Client: The target is an ABM domain-containing protein from Mucilaginibacter.

Target sequence: MTLYEFEALNLNEKADAVWRGAFLADREEDGRRIQLYSLPGCYVEVFYDTEANKIVEFRAFSNTQRLAPYLAQINFI

Starting antibody Fv: VH: QVQLQESGPGLVKPSQTLSLTCSFSGFSLSTGDQAVGWIRQPSGKGLEWLAHISYMDRTYYNPSLKSRLTISKDTSKNQVSLKITSVTAADTAVYFCAHNRVVFPFFDYWGQGTLVTVSS VL: DIQMTQSTSSLSASVGDRVTITCRASQSIDGYLNWYQQKPGKAVKLLIYYTSNLQSGVPSRFSGSGSGTDYTLTISSLQQEDFATYFCQQSSGSSWTFGQGTKLEIK

Modelled complex:
Amino acid sequence: MTLYEFEALNLNEKADAVWRGAFLADREEDGRRIQLYSLPGCYVEVFYDTEANKIVEFRAFSNTQRLAPYLAQINFI
Amino acid sequence: QVQLQESGPGLVKPSQTLSLTCSFSGFSLSTGDQAVGWIRQPSGKGLEWLAHISYMDRTYYNPSLKSRLTISKDTSKNQVSLKITSVTAADTAVYFCAHNRVVFPFFDYWGQGTLVTVSS
Amino acid sequence: DIQMTQSTSSLSASVGDRVTITCRASQSIDGYLNWYQQKPGKAVKLLIYYTSNLQSGVPSRFSGSGSGTDYTLTISSLQQEDFATYFCQQSSGSSWTFGQGTKLEIK
Repeated sequence: MTLYEFEALNLNEKADAVWRGAFLADREEDGRRIQLYSLPGCYVEVFYDTEANKIVEFRAFSNTQRLAPYLAQINFI
Repeated sequence: QVQLQESGPGLVKPSQTLSLTCSFSGFSLSTGDQAVGWIRQPSGKGLEWLAHISYMDRTYYNPSLKSRLTISKDTSKNQVSLKITSVTAADTAVYFCAHNRVVFPFFDYWGQGTLVTVSS
Repeated sequence: DIQMTQSTSSLSASVGDRVTITCRASQSIDGYLNWYQQKPGKAVKLLIYYTSNLQSGVPSRFSGSGSGTDYTLTISSLQQEDFATYFCQQSSGSSWTFGQGTKLEIK
């Protein structure tokens, strides 16, 4: 699934695509938990509110430079 | 294959603490996005979510029961435990443990359940 | 808490029938609605997640739809193995709640 195809999905379809994807890593930004998933053809960050126990946002990207915050967890070598 | 199995005391006296254990295989709570939850079903009634615990030790409790519930995990043994304090006959139910992933609030694999009866 | 109501506690139907089970939330749940099947002597089975997504291994005769407060599970052509109790569950709030269930019985 390309970045363009993911961004065209509605909320339920985005959730399904991420559910079928692979968890890679997580991080925290501004008090929010962000979980990184790998999909065929793109990466998706899931912004999760741990207090409300709910997804806030999906943010997709294909530029691998945006993996930088996660590299220690991914262990390419 | 994801599999979960509950174990419990079968019979508990009123005012005591009910302790339940979920033993699981096919995933780990030490890494990834995994979580385990507890759901109960009183006889002839619907399902009631109780609690869940994530790979990060983040705990979530049903607000109506929160003061009586404690969920914990032992990742080296692939076990999750639930304690319910000060039990009454209203706590008589089949207790299930089930798998979910942290940001996906639905239970894709369930155990068979274990009956707990609260009786004097 | 968000209360989930399944207005029908029991339905009778025949093999081959189209069956619709409804679920209503006390407030909007933004599609955070899941469906489960419970058979006697069997583990509870997830059917549908996020309103309309079919869980792996679930037959295509099952489908889900809805928005806001009103959601449905549809079985397009009922099979012998589909006689069970069906639960909806919302996961929009911090407390996850289930409907009381709809038992589907042989007519």

Consultant: All structures and binding outcomes here are computed predictions rather than measurements.

Client: With each chain numbered sequentially, the first trial swaps heavy-chain phenylalanine 104 to arginine. The ring rests against target Val18, Trp19 and Tyr37. How does binding change?

Consultant: Predicted binding stays about the same, so the start remains the working design. Arginine lies against target Ala15 and Trp19, its long stem perhaps partly replacing the ring.

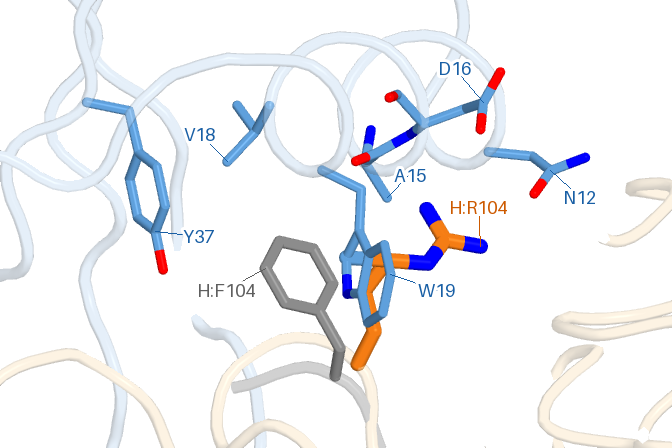
Heavy-chain phenylalanine 104 (gray) to arginine (orange), with target residues including Ala15, Val18, Trp19 and Tyr37 in blue. Throughout, dashed lines are the polar contacts of just the one model drawn; the discussion ignores those that don't recur across predictions.

Client: Which way does binding move with heavy-chain phenylalanine 104 to glutamate, at that same patch?

Consultant: Sharply downward in the prediction. No reliable pose emerges, but burying a short, charged side chain among nonpolar groups is probably costly.

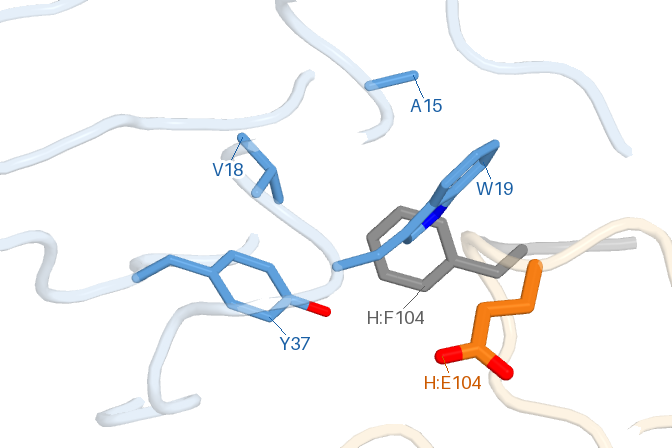
Heavy-chain phenylalanine 104 to glutamate, with target Val18, Trp19 and Tyr37.

Client: Light-chain Ser52 grazes target Asn12. Does serine 52 to glycine favour binding or disfavour it?

Consultant: Neither, the predictions suggest. Glycine makes no lasting contact, so serine probably contributes little.

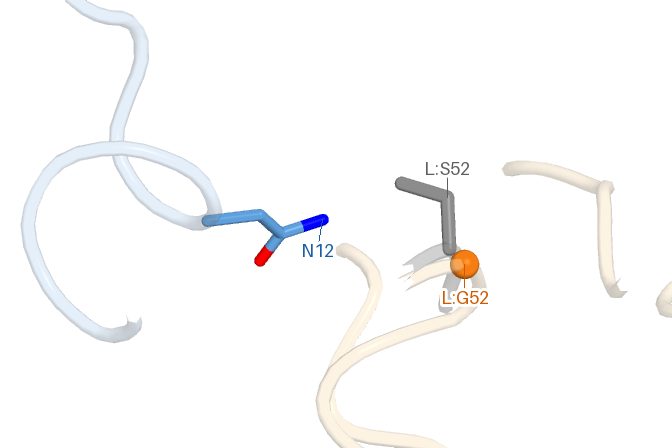
Light-chain serine 52 to glycine, with target Asn12.

Client: What does heavy-chain glycine 32 to leucine do? Glycine just brushes target Phe23.

Consultant: It leaves modelled binding much as it is. Leucine reaches target Phe23 and Asp26, but heavy-chain Asp33 loses its hydrogen bond to target Tyr37, possibly cancelling the gain.

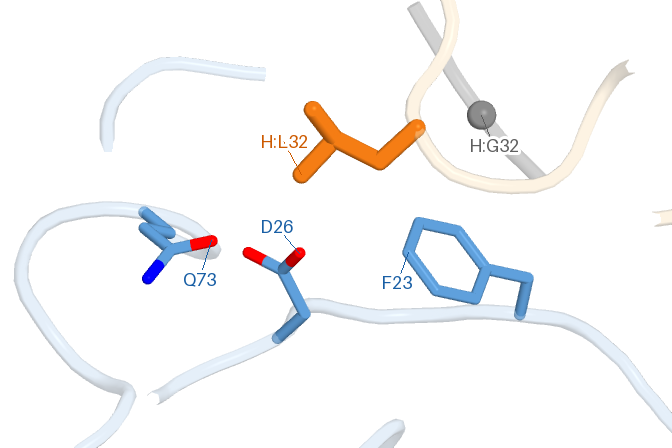
Heavy-chain glycine 32 to leucine, with target Phe23 and Asp26.

Client: Light-chain Tyr50 sits against target Asn12 and Ala15, its backbone hydrogen-bonding to Asn12. Where does tyrosine 50 to phenylalanine take binding?

Consultant: No real shift is predicted. Phenylalanine keeps those contacts, so the hydroxyl looks dispensable, although heavy-chain Val102 loses a backbone bond to target Tyr48.

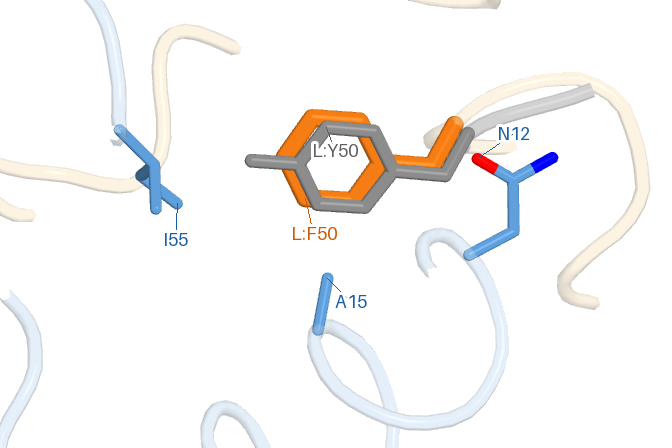
Light-chain tyrosine 50 to phenylalanine, with target Asn12 and Ala15.

Client: Does light-chain serine 92 to glutamine help or hurt? Serine scarcely reaches target Lys54.

Consultant: It helps predicted binding and enters the working design. Glutamine also only grazes Lys54, so the contacts don't explain the gain.

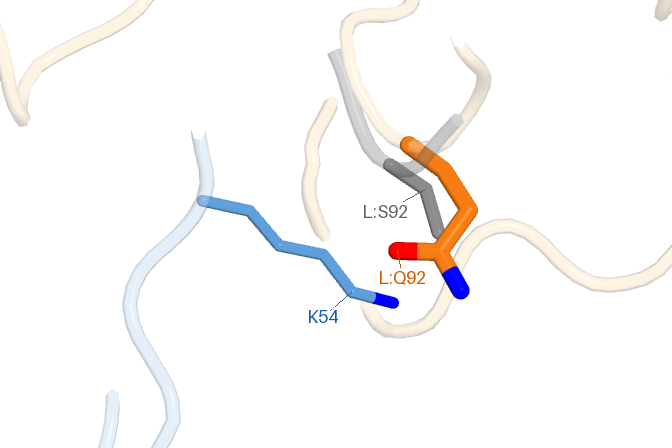
Light-chain serine 92 to glutamine, with target Lys54.

Client: Heavy-chain Tyr55 hydrogen-bonds to target Asp26. What is the effect of tyrosine 55 to leucine?

Consultant: Computed binding is about level, and tyrosine stays. Leucine merely brushes target Arg33, and neighbouring heavy-chain contacts with target Arg33 and Tyr37 drop away. A new backbone bond from heavy-chain Gly32 to target Gln35 may compensate.

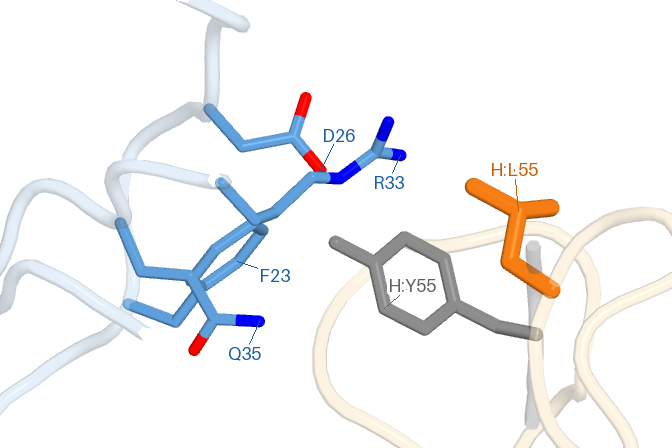
Heavy-chain tyrosine 55 to leucine, with target Asp26, Arg33 and Gln35.

Client: Light-chain Tyr49, in the framework, hydrogen-bonds to target Asp16 and Arg20 and leans on Asp16 and Trp19. Which direction for tyrosine 49 to leucine?

Consultant: Upward: predicted binding improves, and the swap is kept. Leucine gives up both bonds but still touches target Trp19. Light-chain Gln55 now hydrogen-bonds to that tryptophan, and heavy-chain Arg101 to the backbone of target Gly21. The smaller side chain may let its neighbours settle closer.

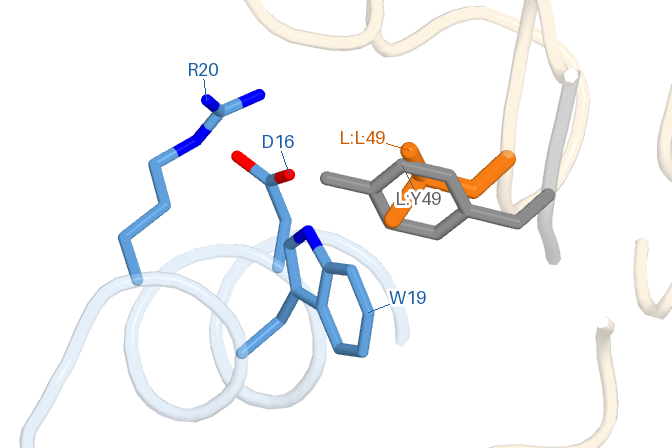
Light-chain tyrosine 49 to leucine, with target Asp16, Trp19 and Arg20.

Client: The backbone of light-chain Leu54 hydrogen-bonds to target Arg20. Is leucine 54 to proline favourable or unfavourable?

Consultant: Neither, as modelled, so leucine stays. The bond survives, probably because it doesn't depend on the side chain.

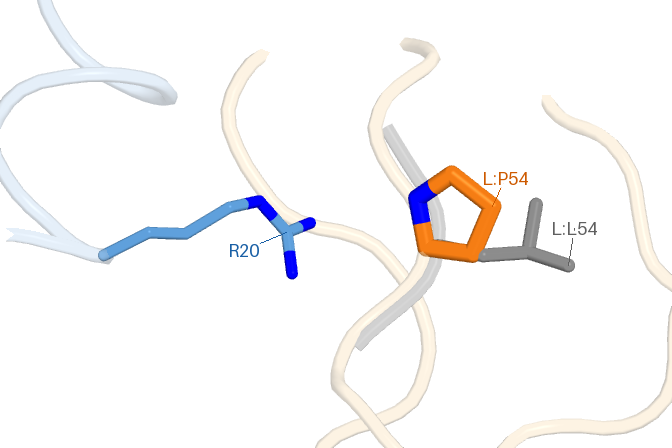
Light-chain leucine 54 to proline, with target Arg20.

Client: Heavy-chain Arg58 forms a salt bridge with target Glu51 and hydrogen-bonds to the backbone of target Thr50. How does arginine 58 to glycine affect binding?

Consultant: It erodes predicted binding. Glycine holds neither contact, and light-chain Gln92 loses a backbone bond to target Lys54. This acidic loop likely suits arginine's reach and positive charge.

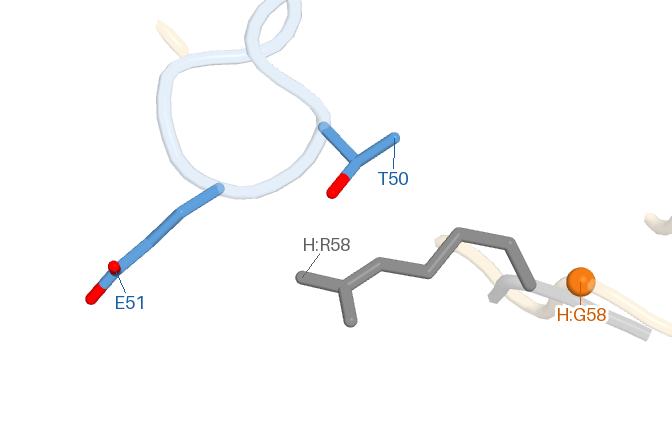
Heavy-chain arginine 58 to glycine, with target Thr50 and Glu51.

Client: On the present working design, which way does heavy-chain phenylalanine 104 to arginine go? The ring still meets target Val18, Trp19 and Tyr37.

Consultant: Steeply downward, by prediction. Arginine touches target Trp19 and bonds to its backbone but abandons the other two, while heavy-chain Val103 loses target Tyr48. Since the same swap is neutral in the starting design, the two light-chain changes may leave the interface less able to accommodate a charge here.

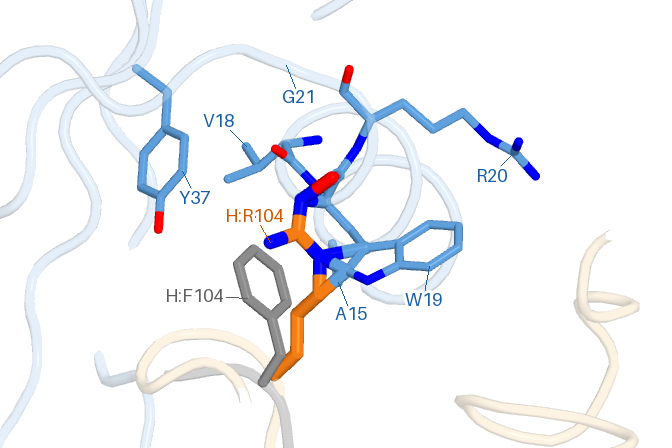
Heavy-chain phenylalanine 104 to arginine, with target Val18, Trp19, Gly21 and Tyr37.

Client: Heavy-chain Val103 nestles among target Val46, Tyr48 and Ile55. Does valine 103 to tryptophan favour binding or disfavour it?

Consultant: It strongly disfavours it in the prediction. Tryptophan hydrogen-bonds to target Gln35 and keeps Tyr48, but loses Val46 and Ile55. It is probably too bulky for this hydrophobic recess.

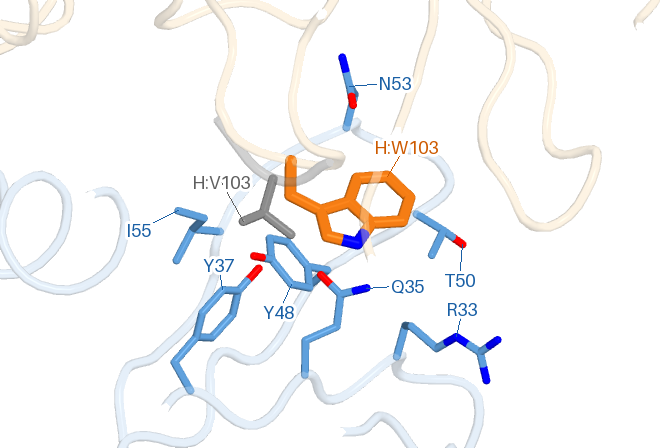
Heavy-chain valine 103 to tryptophan, with target Gln35, Tyr48 and Ile55.

Client: What follows from light-chain tryptophan 96 to asparagine? In the working design, the ring only skims target Asn53.

Consultant: Expected binding weakens. Asparagine makes no stable contact, and other binder residues lose contacts with target Trp19, Gln35 and Glu51, despite a new backbone bond to target Ala52. The ring may brace the surrounding antibody loops.

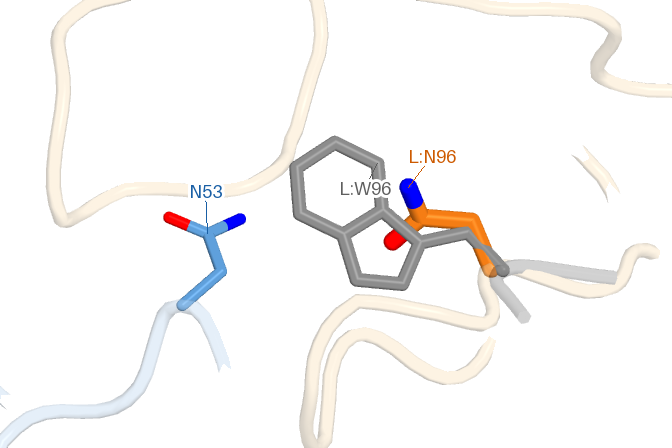
Light-chain tryptophan 96 to asparagine, with target Asn53.

Client: In which direction does heavy-chain valine 103 to proline move binding, given valine's contacts with target Val46, Tyr48 and Ile55?

Consultant: Upward in the predictions, so proline joins the working design. It keeps target Tyr48 and Ile55, while heavy-chain Val102 gains a backbone bond to target Gln35 and heavy-chain Asp33 settles against target Tyr37. The bond to target Gly21 goes. Proline is compact and nonpolar like valine, and its rigidity may hold the loop in a useful shape.

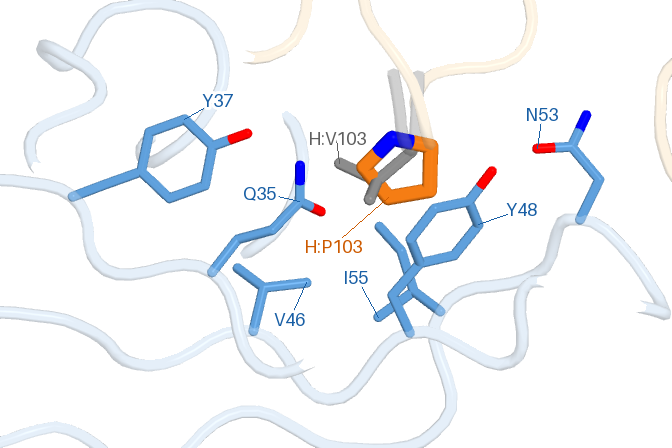
Heavy-chain valine 103 to proline, with target Gln35, Val46, Tyr48 and Ile55.

Client: Heavy-chain Tyr60 lies against target Asn53 and hydrogen-bonds to target Tyr48 and the Thr50 backbone. Does tyrosine 60 to threonine help or hurt?

Consultant: It hurts modelled binding. Threonine has no steady hold on the target, presumably because its hydroxyl cannot reach as far.

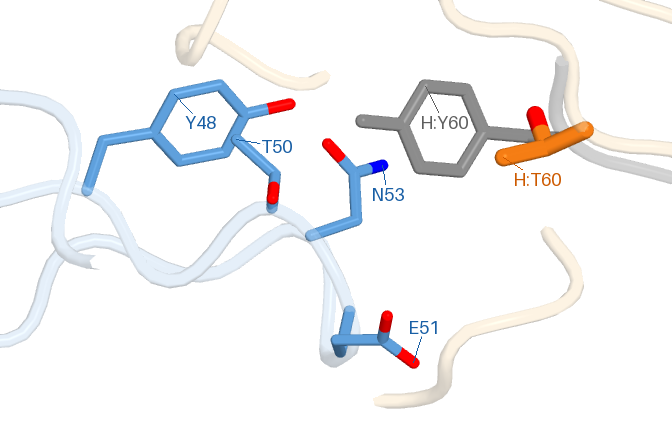
Heavy-chain tyrosine 60 to threonine, with target Tyr48, Thr50 and Asn53.

Client: Heavy-chain Arg101 rests on target Trp19 and hydrogen-bonds to its backbone. How does arginine 101 to serine change binding?

Consultant: It greatly erodes predicted binding. Serine hardly reaches that tryptophan, and light-chain Gln55 loses its hydrogen bond to it too. Arginine's length probably lets it cover the residue and bond to its backbone at once.

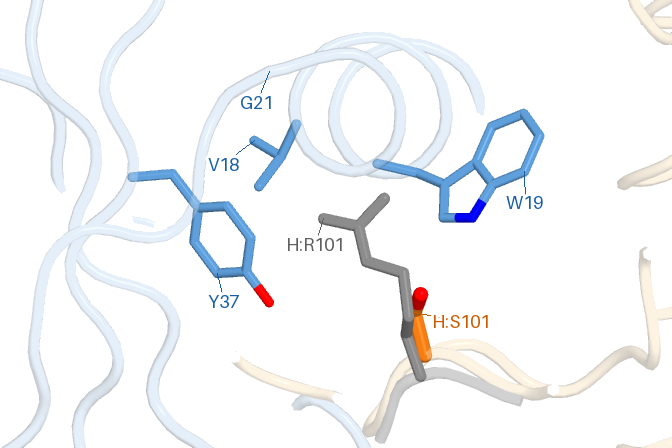
Heavy-chain arginine 101 to serine, with target Trp19 and Gly21.

Client: Which design comes out best overall?

Consultant: The one combining light-chain serine 92 to glutamine, light-chain tyrosine 49 to leucine and heavy-chain valine 103 to proline. It is predicted to bind far better than the start, with a confidently modelled interface.

Its sequence: VH: QVQLQESGPGLVKPSQTLSLTCSFSGFSLSTGDQAVGWIRQPSGKGLEWLAHISYMDRTYYNPSLKSRLTISKDTSKNQVSLKITSVTAADTAVYFCAHNRVPFPFFDYWGQGTLVTVSS VL: DIQMTQSTSSLSASVGDRVTITCRASQSIDGYLNWYQQKPGKAVKLLILYTSNLQSGVPSRFSGSGSGTDYTLTISSLQQEDFATYFCQQSQGSSWTFGQGTKLEIK

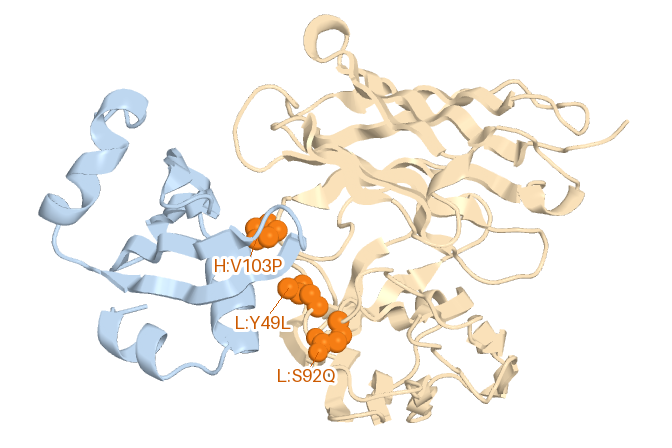
The whole final complex, with the target pale blue, the binder pale orange and side chains that differ from the start as orange spheres.

Client: What does this target want from a binder?

Consultant: The predictions favour surrounding target Trp19 with a long arginine at heavy-chain 101, an aromatic ring at heavy-chain 104, and leucine over tyrosine at light-chain 49. Against target Tyr48 and Ile55, they prefer a compact nonpolar residue at heavy-chain 103, with proline the best tried. Around target Thr50 and Glu51, they favour the far-reaching polar groups of heavy-chain Arg58 and Tyr60. Light-chain Gln92 and Trp96 are also preferred, despite little direct contact.

They argue against bulk at heavy-chain 103, charge at heavy-chain 104, and shortening heavy-chain 58, 60 or 101 or light-chain 96. Even a swap that looks harmless in one design can cost much predicted binding in another.